# Fitting a nanobody to the strands of a phage head-tail adapter

A β-sheet surface offers a binder few deep holds. Exposed hydrophobic side chains need covering, while neighboring charges and backbone groups need partners to replace the water they lose. The phage head-tail adapter protein from Lachnospiraceae poses this problem to a 122-residue nanobody. All structures and binding changes described here come from computation, not laboratory measurement.

Target sequence, possibly a single domain: MARKKQKSYSDGIAELYRKKDPESNVKSLDDLEYLGFLYYTEKSNRQQDVEFAQQLGTTLSLKIATPDDGNMDSSRNVVIGDTIYAIIYIDRSRAEQELYFYLEEVRKIE

Starting nanobody: QVQLVETGGGLVQAGGSLRLSCAASGNTSGIRYTGWYRQAPGKQRELVAAIDTNGDTEYADSVQGRFTISRDNAKNAVYLQMNSLTPEDTAVYFCNAISRDRSGSGLVGRYWGQGTQVTVSS

Numbering is sequential along each chain and follows no antibody scheme. Initially, the binder's CDR1 meets target Ile13, Glu15, Tyr17 and Tyr34, CDR2 lies over target Phe37 and Tyr39, and CDR3 reaches target Glu15 and the loops around Gly81 and Ile109. Each trial mutates the running best, at first the starting design.

## CDR1 and its neighboring loops

Trial 1 combines Y33N and D52S. Binder Tyr33 rests on target Ile13 and hydrogen-bonds to Glu15, while binder Asp52 hydrogen-bonds to target Tyr34 and touches Phe37. The variant is predicted to be a weaker binder and is set aside. No reliable pose emerges, but shortening both side chains plausibly costs packing and polar contacts together.

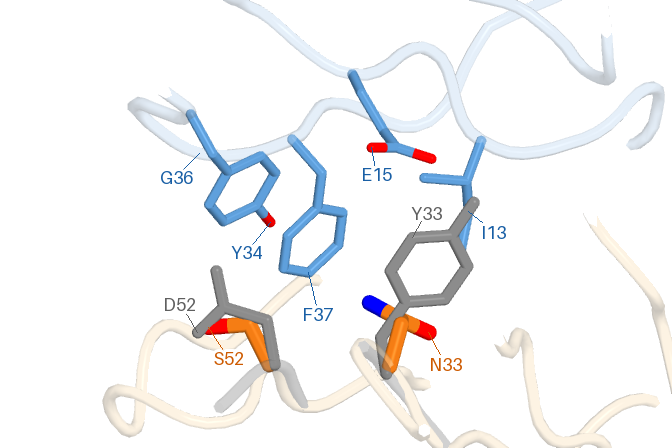
Y33N and D52S laid onto the earlier pose near target Ile13, Glu15, Tyr34 and Phe37, with old side chains gray, new ones orange and target residues blue. In every panel, a dashed line is a polar contact in that particular model; the text counts only contacts that most of the models share.

Trial 2 pairs R32L with L107P. Binder Arg32 forms a salt bridge with target Glu15, hydrogen-bonds to Tyr17 and leans on Tyr34. Binder Leu107 covers target Ile109 and Glu110. Modeling suggests that the binder loses affinity, and the starting design stays. The pose is again uncertain, and disturbing two contact patches at once may be responsible.

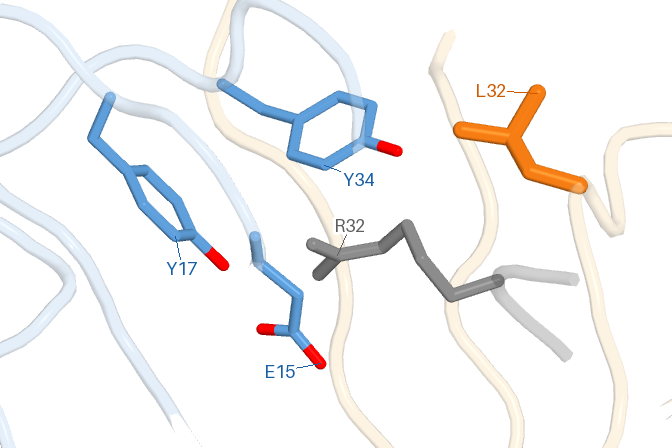
R32L beside target Glu15, Tyr17 and Tyr34.

Trial 3 joins R32L to D56N, where binder Asp56 only grazes target Leu35 and Phe37. With these mutations, the complex is expected to form more readily, and the variant becomes the running best. Leu32 keeps only the contact with target Tyr34, but binder Asn56 packs against Phe37, and both it and binder Asn54 hydrogen-bond to the Leu35 backbone. An amide, unlike a carboxylate, can donate to a backbone carbonyl, which may outweigh the lost salt bridge.

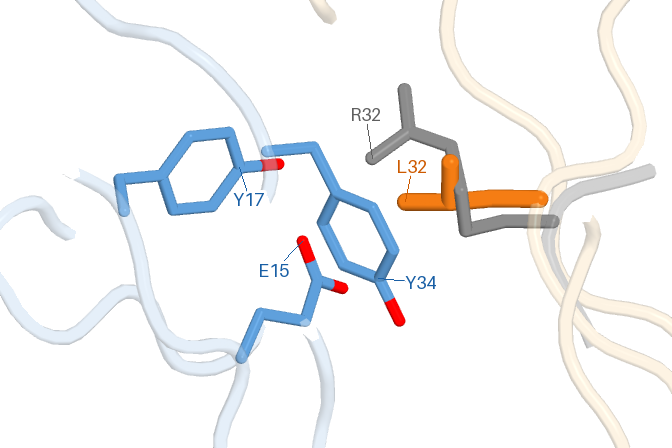
R32L with target Glu15, Tyr17 and Tyr34.

## Around target Glu15 and the aromatic face

Trial 4 introduces L32V and R100Q. Binder Leu32 touches target Tyr34, while binder Arg100 pairs with target Glu15, contacts Leu29 and hydrogen-bonds to the Gly81 backbone. One would expect this variant to bind far more weakly, so it is dropped. Its placement is unresolved, but glutamine cannot supply the charge that probably anchors CDR3.

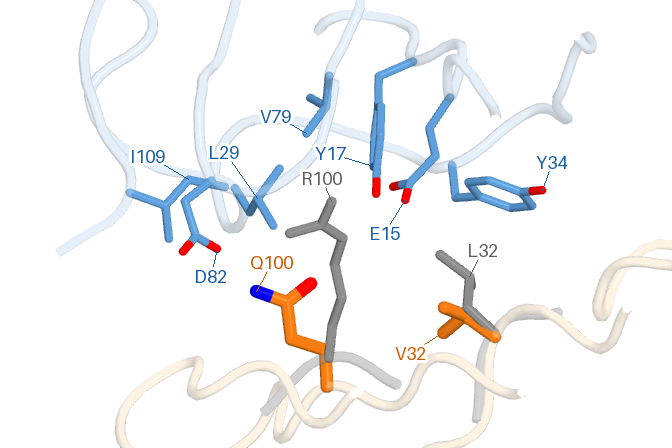
R100Q and L32V laid onto the earlier pose, with target Glu15, Tyr17, Leu29, Tyr34 and Asp82.

Trial 5 makes I51G, Y59L and L107P. Binder Ile51 and Tyr59 merely brush target Phe37 and Tyr39, respectively, and binder Leu107 covers target Ile109 and Glu110. The combination weakens predicted affinity and is not kept. Pro107 retains only Glu110, Gly51 remains marginal and Leu59 has no lasting contact. These small changes explain little, though glycine may loosen the base of CDR2.

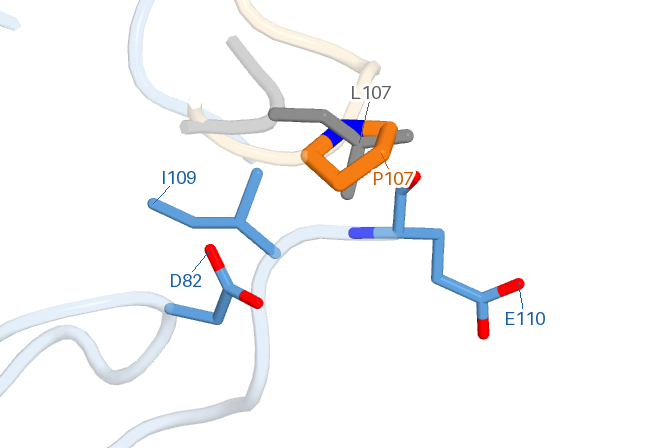
L107P near target Asp82, Ile109 and Glu110.

Trial 6 combines A50F, at a binder alanine tucked against target Phe37 and Tyr39, with R100G, at the arginine bridging target Glu15 and Gly81. The variant is predicted to be a much weaker binder and is discarded. No dependable pose is found. Crowding at position 50, the missing charge, or both could be the cause.

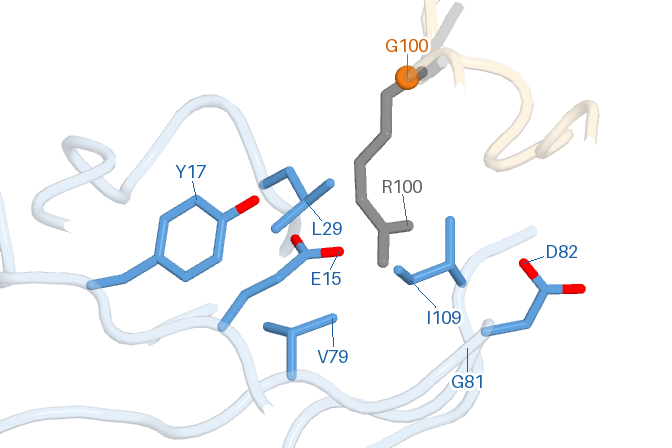
R100G laid onto the earlier pose, with target Glu15, Tyr17, Leu29 and Gly81.

Trial 7 makes Y33V, G106E and L107P. Binder Tyr33 contacts target Ile13 and Glu15, binder Gly106 skims target Leu29 and Ile109, and binder Leu107 covers target Ile109 and Glu110. Modeling suggests a large gain in affinity, and all three mutations are carried forward. Val33 packs on target Phe37, binder Ile98 reaches target Ile13, and binder Leu47 meets target Ser10 and Gly12. Glu106 hardly touches the target, Pro107 has no persistent contact, and binder Val108 loses its backbone hydrogen bond to target Asp82. The smaller valine may let the surfaces settle together, although its contribution is not isolated.

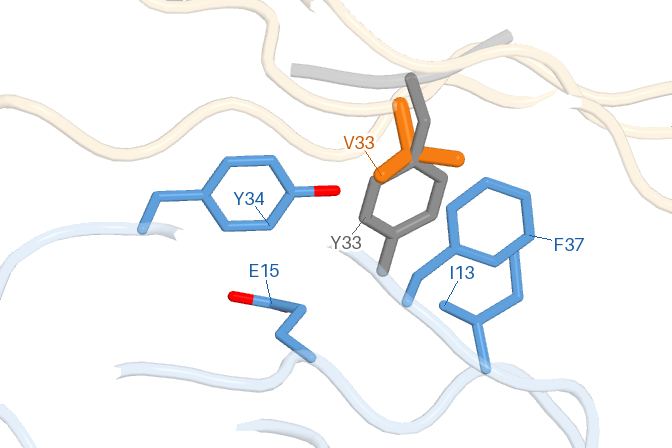
Y33V among target Ile13, Glu15, Tyr34 and Phe37.

## CDR2 and the length of CDR3

Trial 8 introduces D52N, G104R and R110S. Binder Asp52 hydrogen-bonds to target Tyr34 and packs on it and Phe37, whereas binder Gly104 and Arg110 make no stable contact. With these mutations, the complex should form less readily according to the model, and the running best stands. The nanobody docks differently: Asn52 grazes target Leu56, Ser110 contacts target Gln48 and Glu51, and Arg104 lies near the like charge of target Arg46. As in trial 1, losing Asp52 may undermine the original placement.

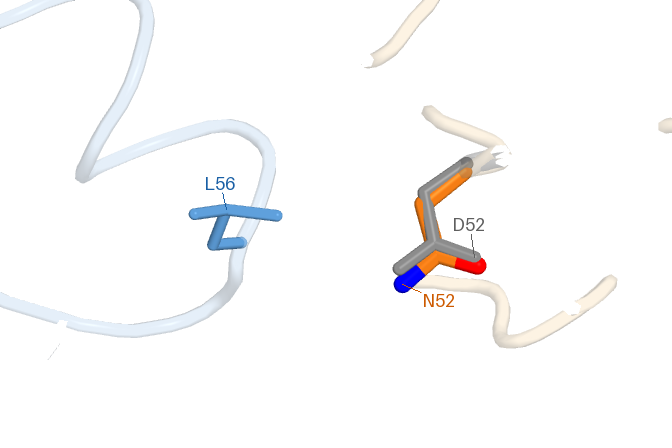
D52N near target Leu56, with the old binder laid onto the new pose.

Trial 9 pairs T57H with R102G. Binder Thr57 and Arg102 lightly touch target Phe37 and Asp30, respectively. One would expect the variant to bind about as tightly, and it is not adopted. His57 stays marginal, Gly102 has no regular contact, and binder Leu47 leaves target Ser10. Both mutated positions appear peripheral.

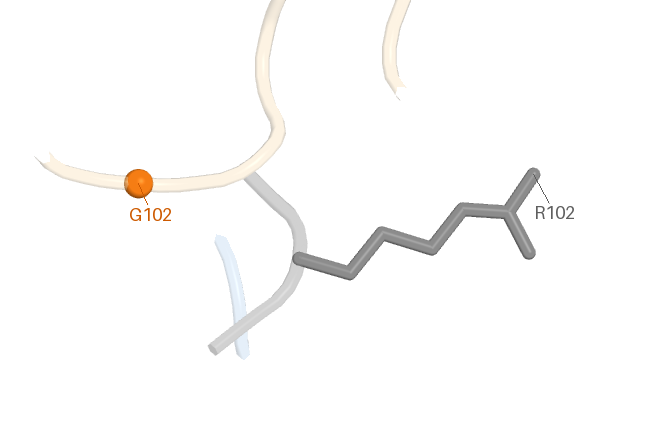
R102G, with the old binder laid onto the new pose and no target residue close enough to draw.

Trial 10 makes T53V and I98Y. Binder Thr53 scarcely reaches target Tyr34, and binder Ile98 rests on target Ile13. The pair greatly improves predicted affinity and enters the running best. Val53 packs on Tyr34, while Tyr98 covers Ile13 and hydrogen-bonds to target Glu15, much as binder Tyr33 originally did. Binder Leu32 now touches Glu15, binder Val33 reaches Ile13, and binder Tyr37 hydrogen-bonds to target Tyr39. Fuller central packing probably outweighs the loss of binder Leu47's contacts with target Ser10 and Gly12 and of binder Ala49's backbone bond to Tyr39.

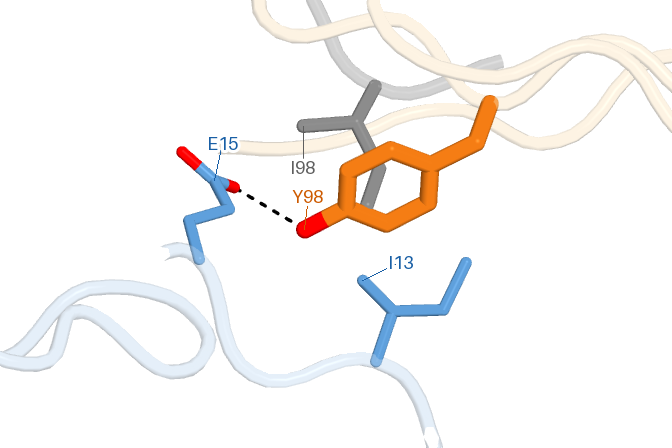
I98Y against target Ile13 and Glu15.

Trial 11 combines I51F, at a binder residue barely reaching target Phe37, with R100G, at the partner of target Glu15 and Gly81. The variant is predicted to be a much weaker binder and is set aside. Phe51 makes no steady contact and Gly100 only brushes Glu15. Binder Arg102 takes over both polar interactions, while binder Pro107 loses a contact with target Asp82. This substitution suggests that the site favors a positive charge, but that supplying it from position 102 may strain the loop.

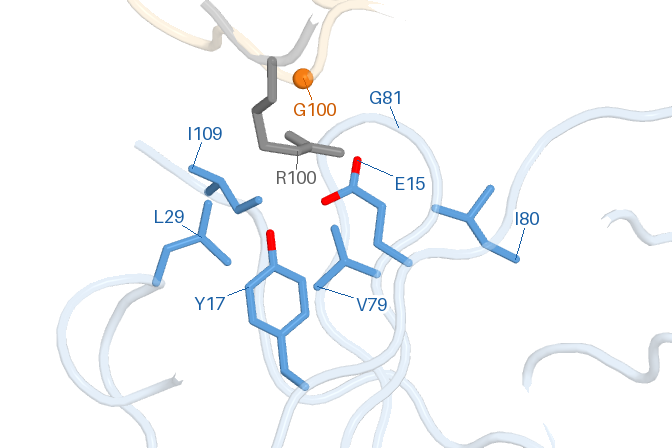
R100G with target Glu15, Tyr17, Leu29, Gly81 and Ile109.

## Along the strand from target Tyr34 to Tyr39

Trial 12 introduces V33M and N56I. Binder Val33 packs on target Ile13 and Phe37, and binder Asn56 touches Phe37 while bonding to the target Leu35 backbone. Modeling suggests a large loss of affinity, and neither mutation is kept. Met33 additionally reaches target Tyr39, and binder Val108 meets target Gly81. However, Ile56 cannot make the side-chain hydrogen bond, and binder Asn54 loses its hold on target Tyr34. Extra packing apparently cannot replace these polar contacts.

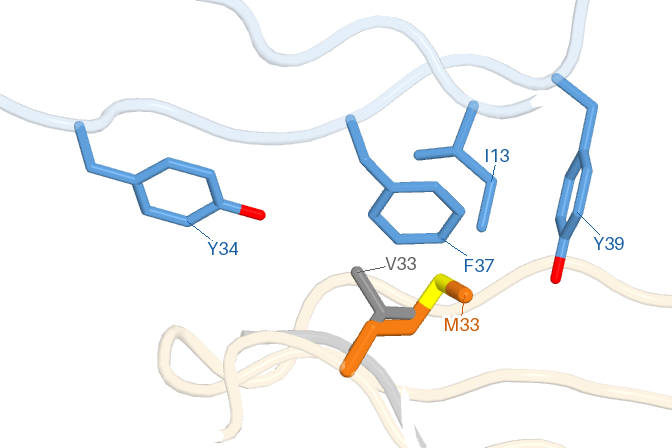
V33M among target Ile13, Tyr34, Phe37 and Tyr39.

Trial 13 pairs E58F with V108P. Binder Glu58 lies on target Phe37 and Tyr39, and binder Val108 grazes target Glu15 and Gly81. With these mutations, the complex is expected to form about as readily, so the running best remains. Phe58 covers the same rings and Pro108 packs on Gly81, while binder Tyr37 loses its bond to Tyr39 and binder Pro107 leaves target Asp82. Small gains and losses may cancel.

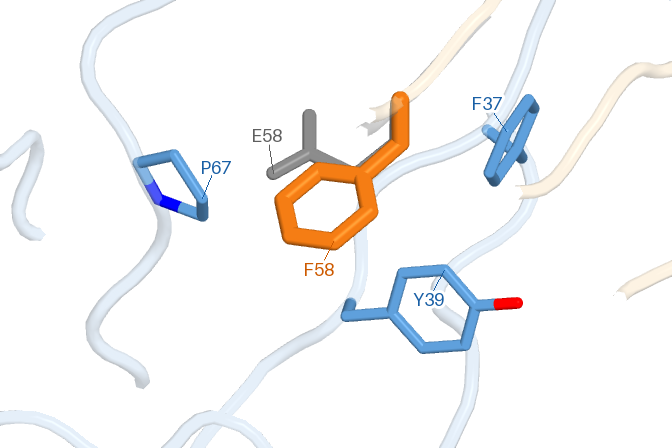
E58F beside target Phe37, Tyr39 and Pro67.

Trial 14 makes G55D and S105A, at binder positions without sustained target contact. One would expect binding to stay about as tight, and the variant is not taken up. Neither new side chain engages the target, which probably explains the indifference.

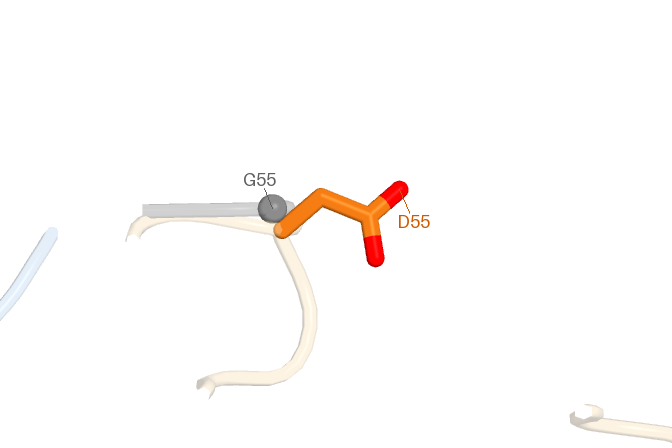
G55D, with no target residue close enough to draw.

Trial 15 combines E58F, over target Phe37 and Tyr39, with S105A, away from the target. The pair leaves predicted affinity essentially as it is and is not retained. Ala105 makes no contact, Phe58 covers both rings, and binder Tyr37 again loses its hydrogen bond. Position 58 seems to need neither its charge nor an aromatic ring in particular.

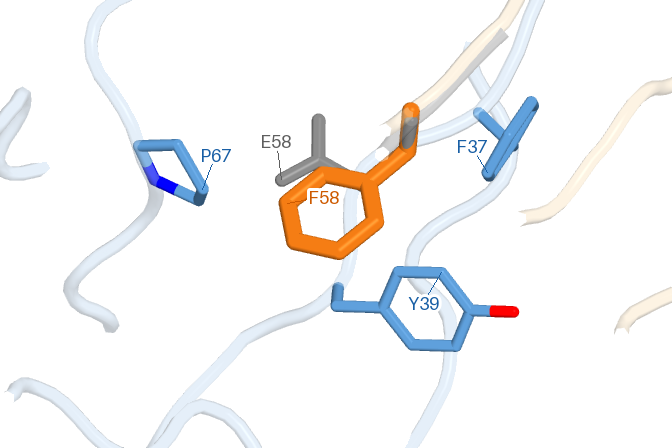
E58F with target Phe37, Tyr39 and Pro67.

Trial 16 introduces A50M and N56Y. Binder Ala50 sits against target Phe37 and Tyr39, and binder Asn56 bonds to the target Leu35 backbone. The variant is predicted to be a far weaker binder and is dropped. It has no trustworthy pose. As in trial 6, position 50 may lack room for a large residue, and the amide at 56 is also gone.

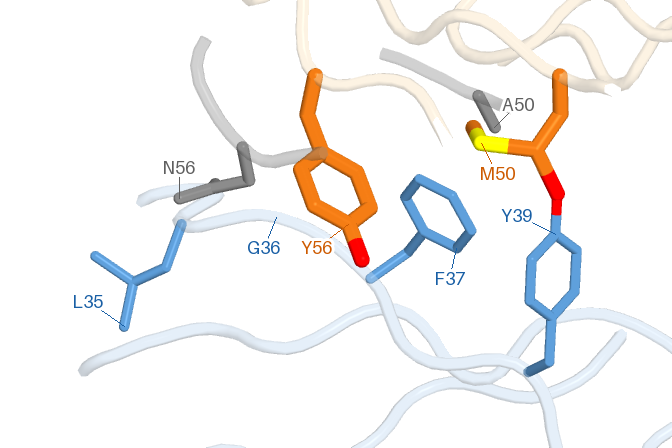
A50M and N56Y near target Leu35, Gly36, Phe37 and Tyr39.

Trial 17 makes L32P and N54R. Binder Leu32 packs on target Glu15 and Tyr34, while binder Asn54 touches Tyr34 and bonds to its backbone and that of Leu35. Modeling suggests a steep loss of affinity, leaving the running best in place. The pose shifts, with Pro32 keeping only Tyr34, and Arg54 packing on Tyr34 and Leu35 but bonding only to the latter. Binder Arg100 gains target Leu29, but binder Tyr37 and Tyr98 lose their hydrogen bonds and binder Asn56 leaves target Phe37. The rigid proline or the long arginine may push the binder out of register.

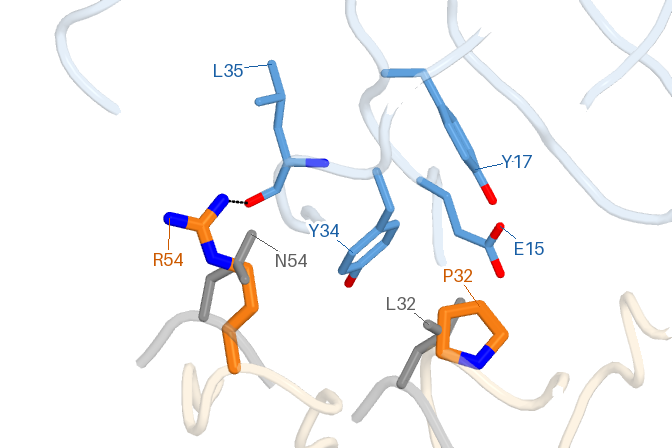
N54R and L32P with target Glu15, Tyr17, Tyr34 and Leu35.

Trial 18 pairs L32F with V33A. Binder Leu32 contacts target Glu15 and Tyr34, and binder Val33 spans target Ile13 and Phe37. With these mutations, the complex is expected to form far less readily, and they are discarded. In a shifted pose, Phe32 trades Tyr34 for Ile13, which Ala33 barely reaches. Binder Asn54 loses Tyr34 and binder Tyr37 its bond to target Tyr39. Moving bulk from one position to its neighbor seems to spoil the fit.

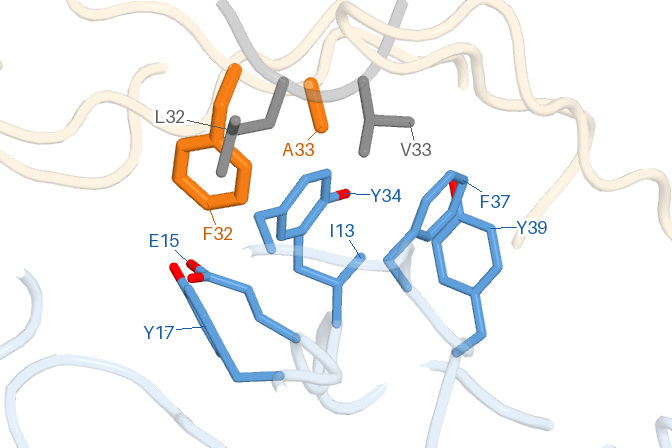
L32F and V33A among target Ile13, Glu15, Tyr34, Phe37 and Tyr39.

## What the site asks of a binder

The best design overall comes from trial 10 and carries R32L, Y33V, T53V, D56N, I98Y, G106E and L107P. Its interface is modeled with confidence, and it is predicted to bind far better than the starting nanobody.

Final sequence: QVQLVETGGGLVQAGGSLRLSCAASGNTSGILVTGWYRQAPGKQRELVAAIDVNGNTEYADSVQGRFTISRDNAKNAVYLQMNSLTPEDTAVYFCNAYSRDRSGSEPVGRYWGQGTQVTVSS

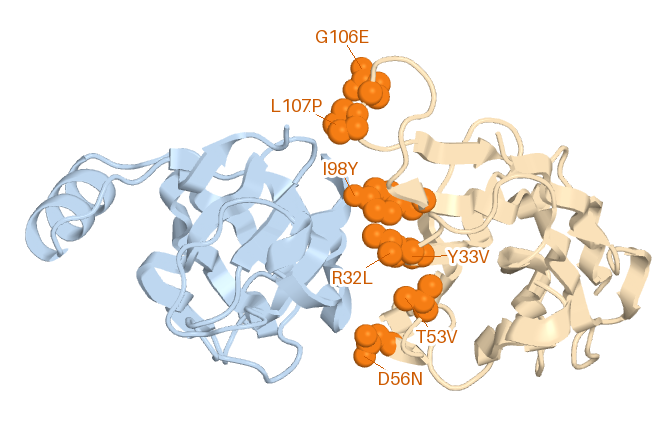
The final complex, with the target pale blue, the binder pale orange and side chains that differ from the start as orange spheres.

Because the mutations come in groups, individual preferences remain inferences. The predictions favor medium aliphatic residues against target Ile13, Tyr34 and Phe37, namely binder Leu32, Val33 and Val53, with a small Ala50 against the target's Phe37 and Tyr39 rings. They favor meeting target Glu15 with both binder Tyr98 and Arg100, the latter also bonding to the target Gly81 backbone. Along the strand, they favor binder Asp52 at target Tyr34 and the short amides Asn54 and Asn56 against the backbone of Tyr34 and Leu35.

Binder positions 55, 57, 58, 102, 105 and 108 tolerate the substitutions tried. Pro107 rests on target Gly81 and Asp82, but its value depends on the accompanying mutations. The changes to avoid, on these predictions, are removing binder Arg100 or Asp52, enlarging Ala50, resizing Leu32 or Val33, and exchanging the backbone-bonding asparagines for bulkier residues.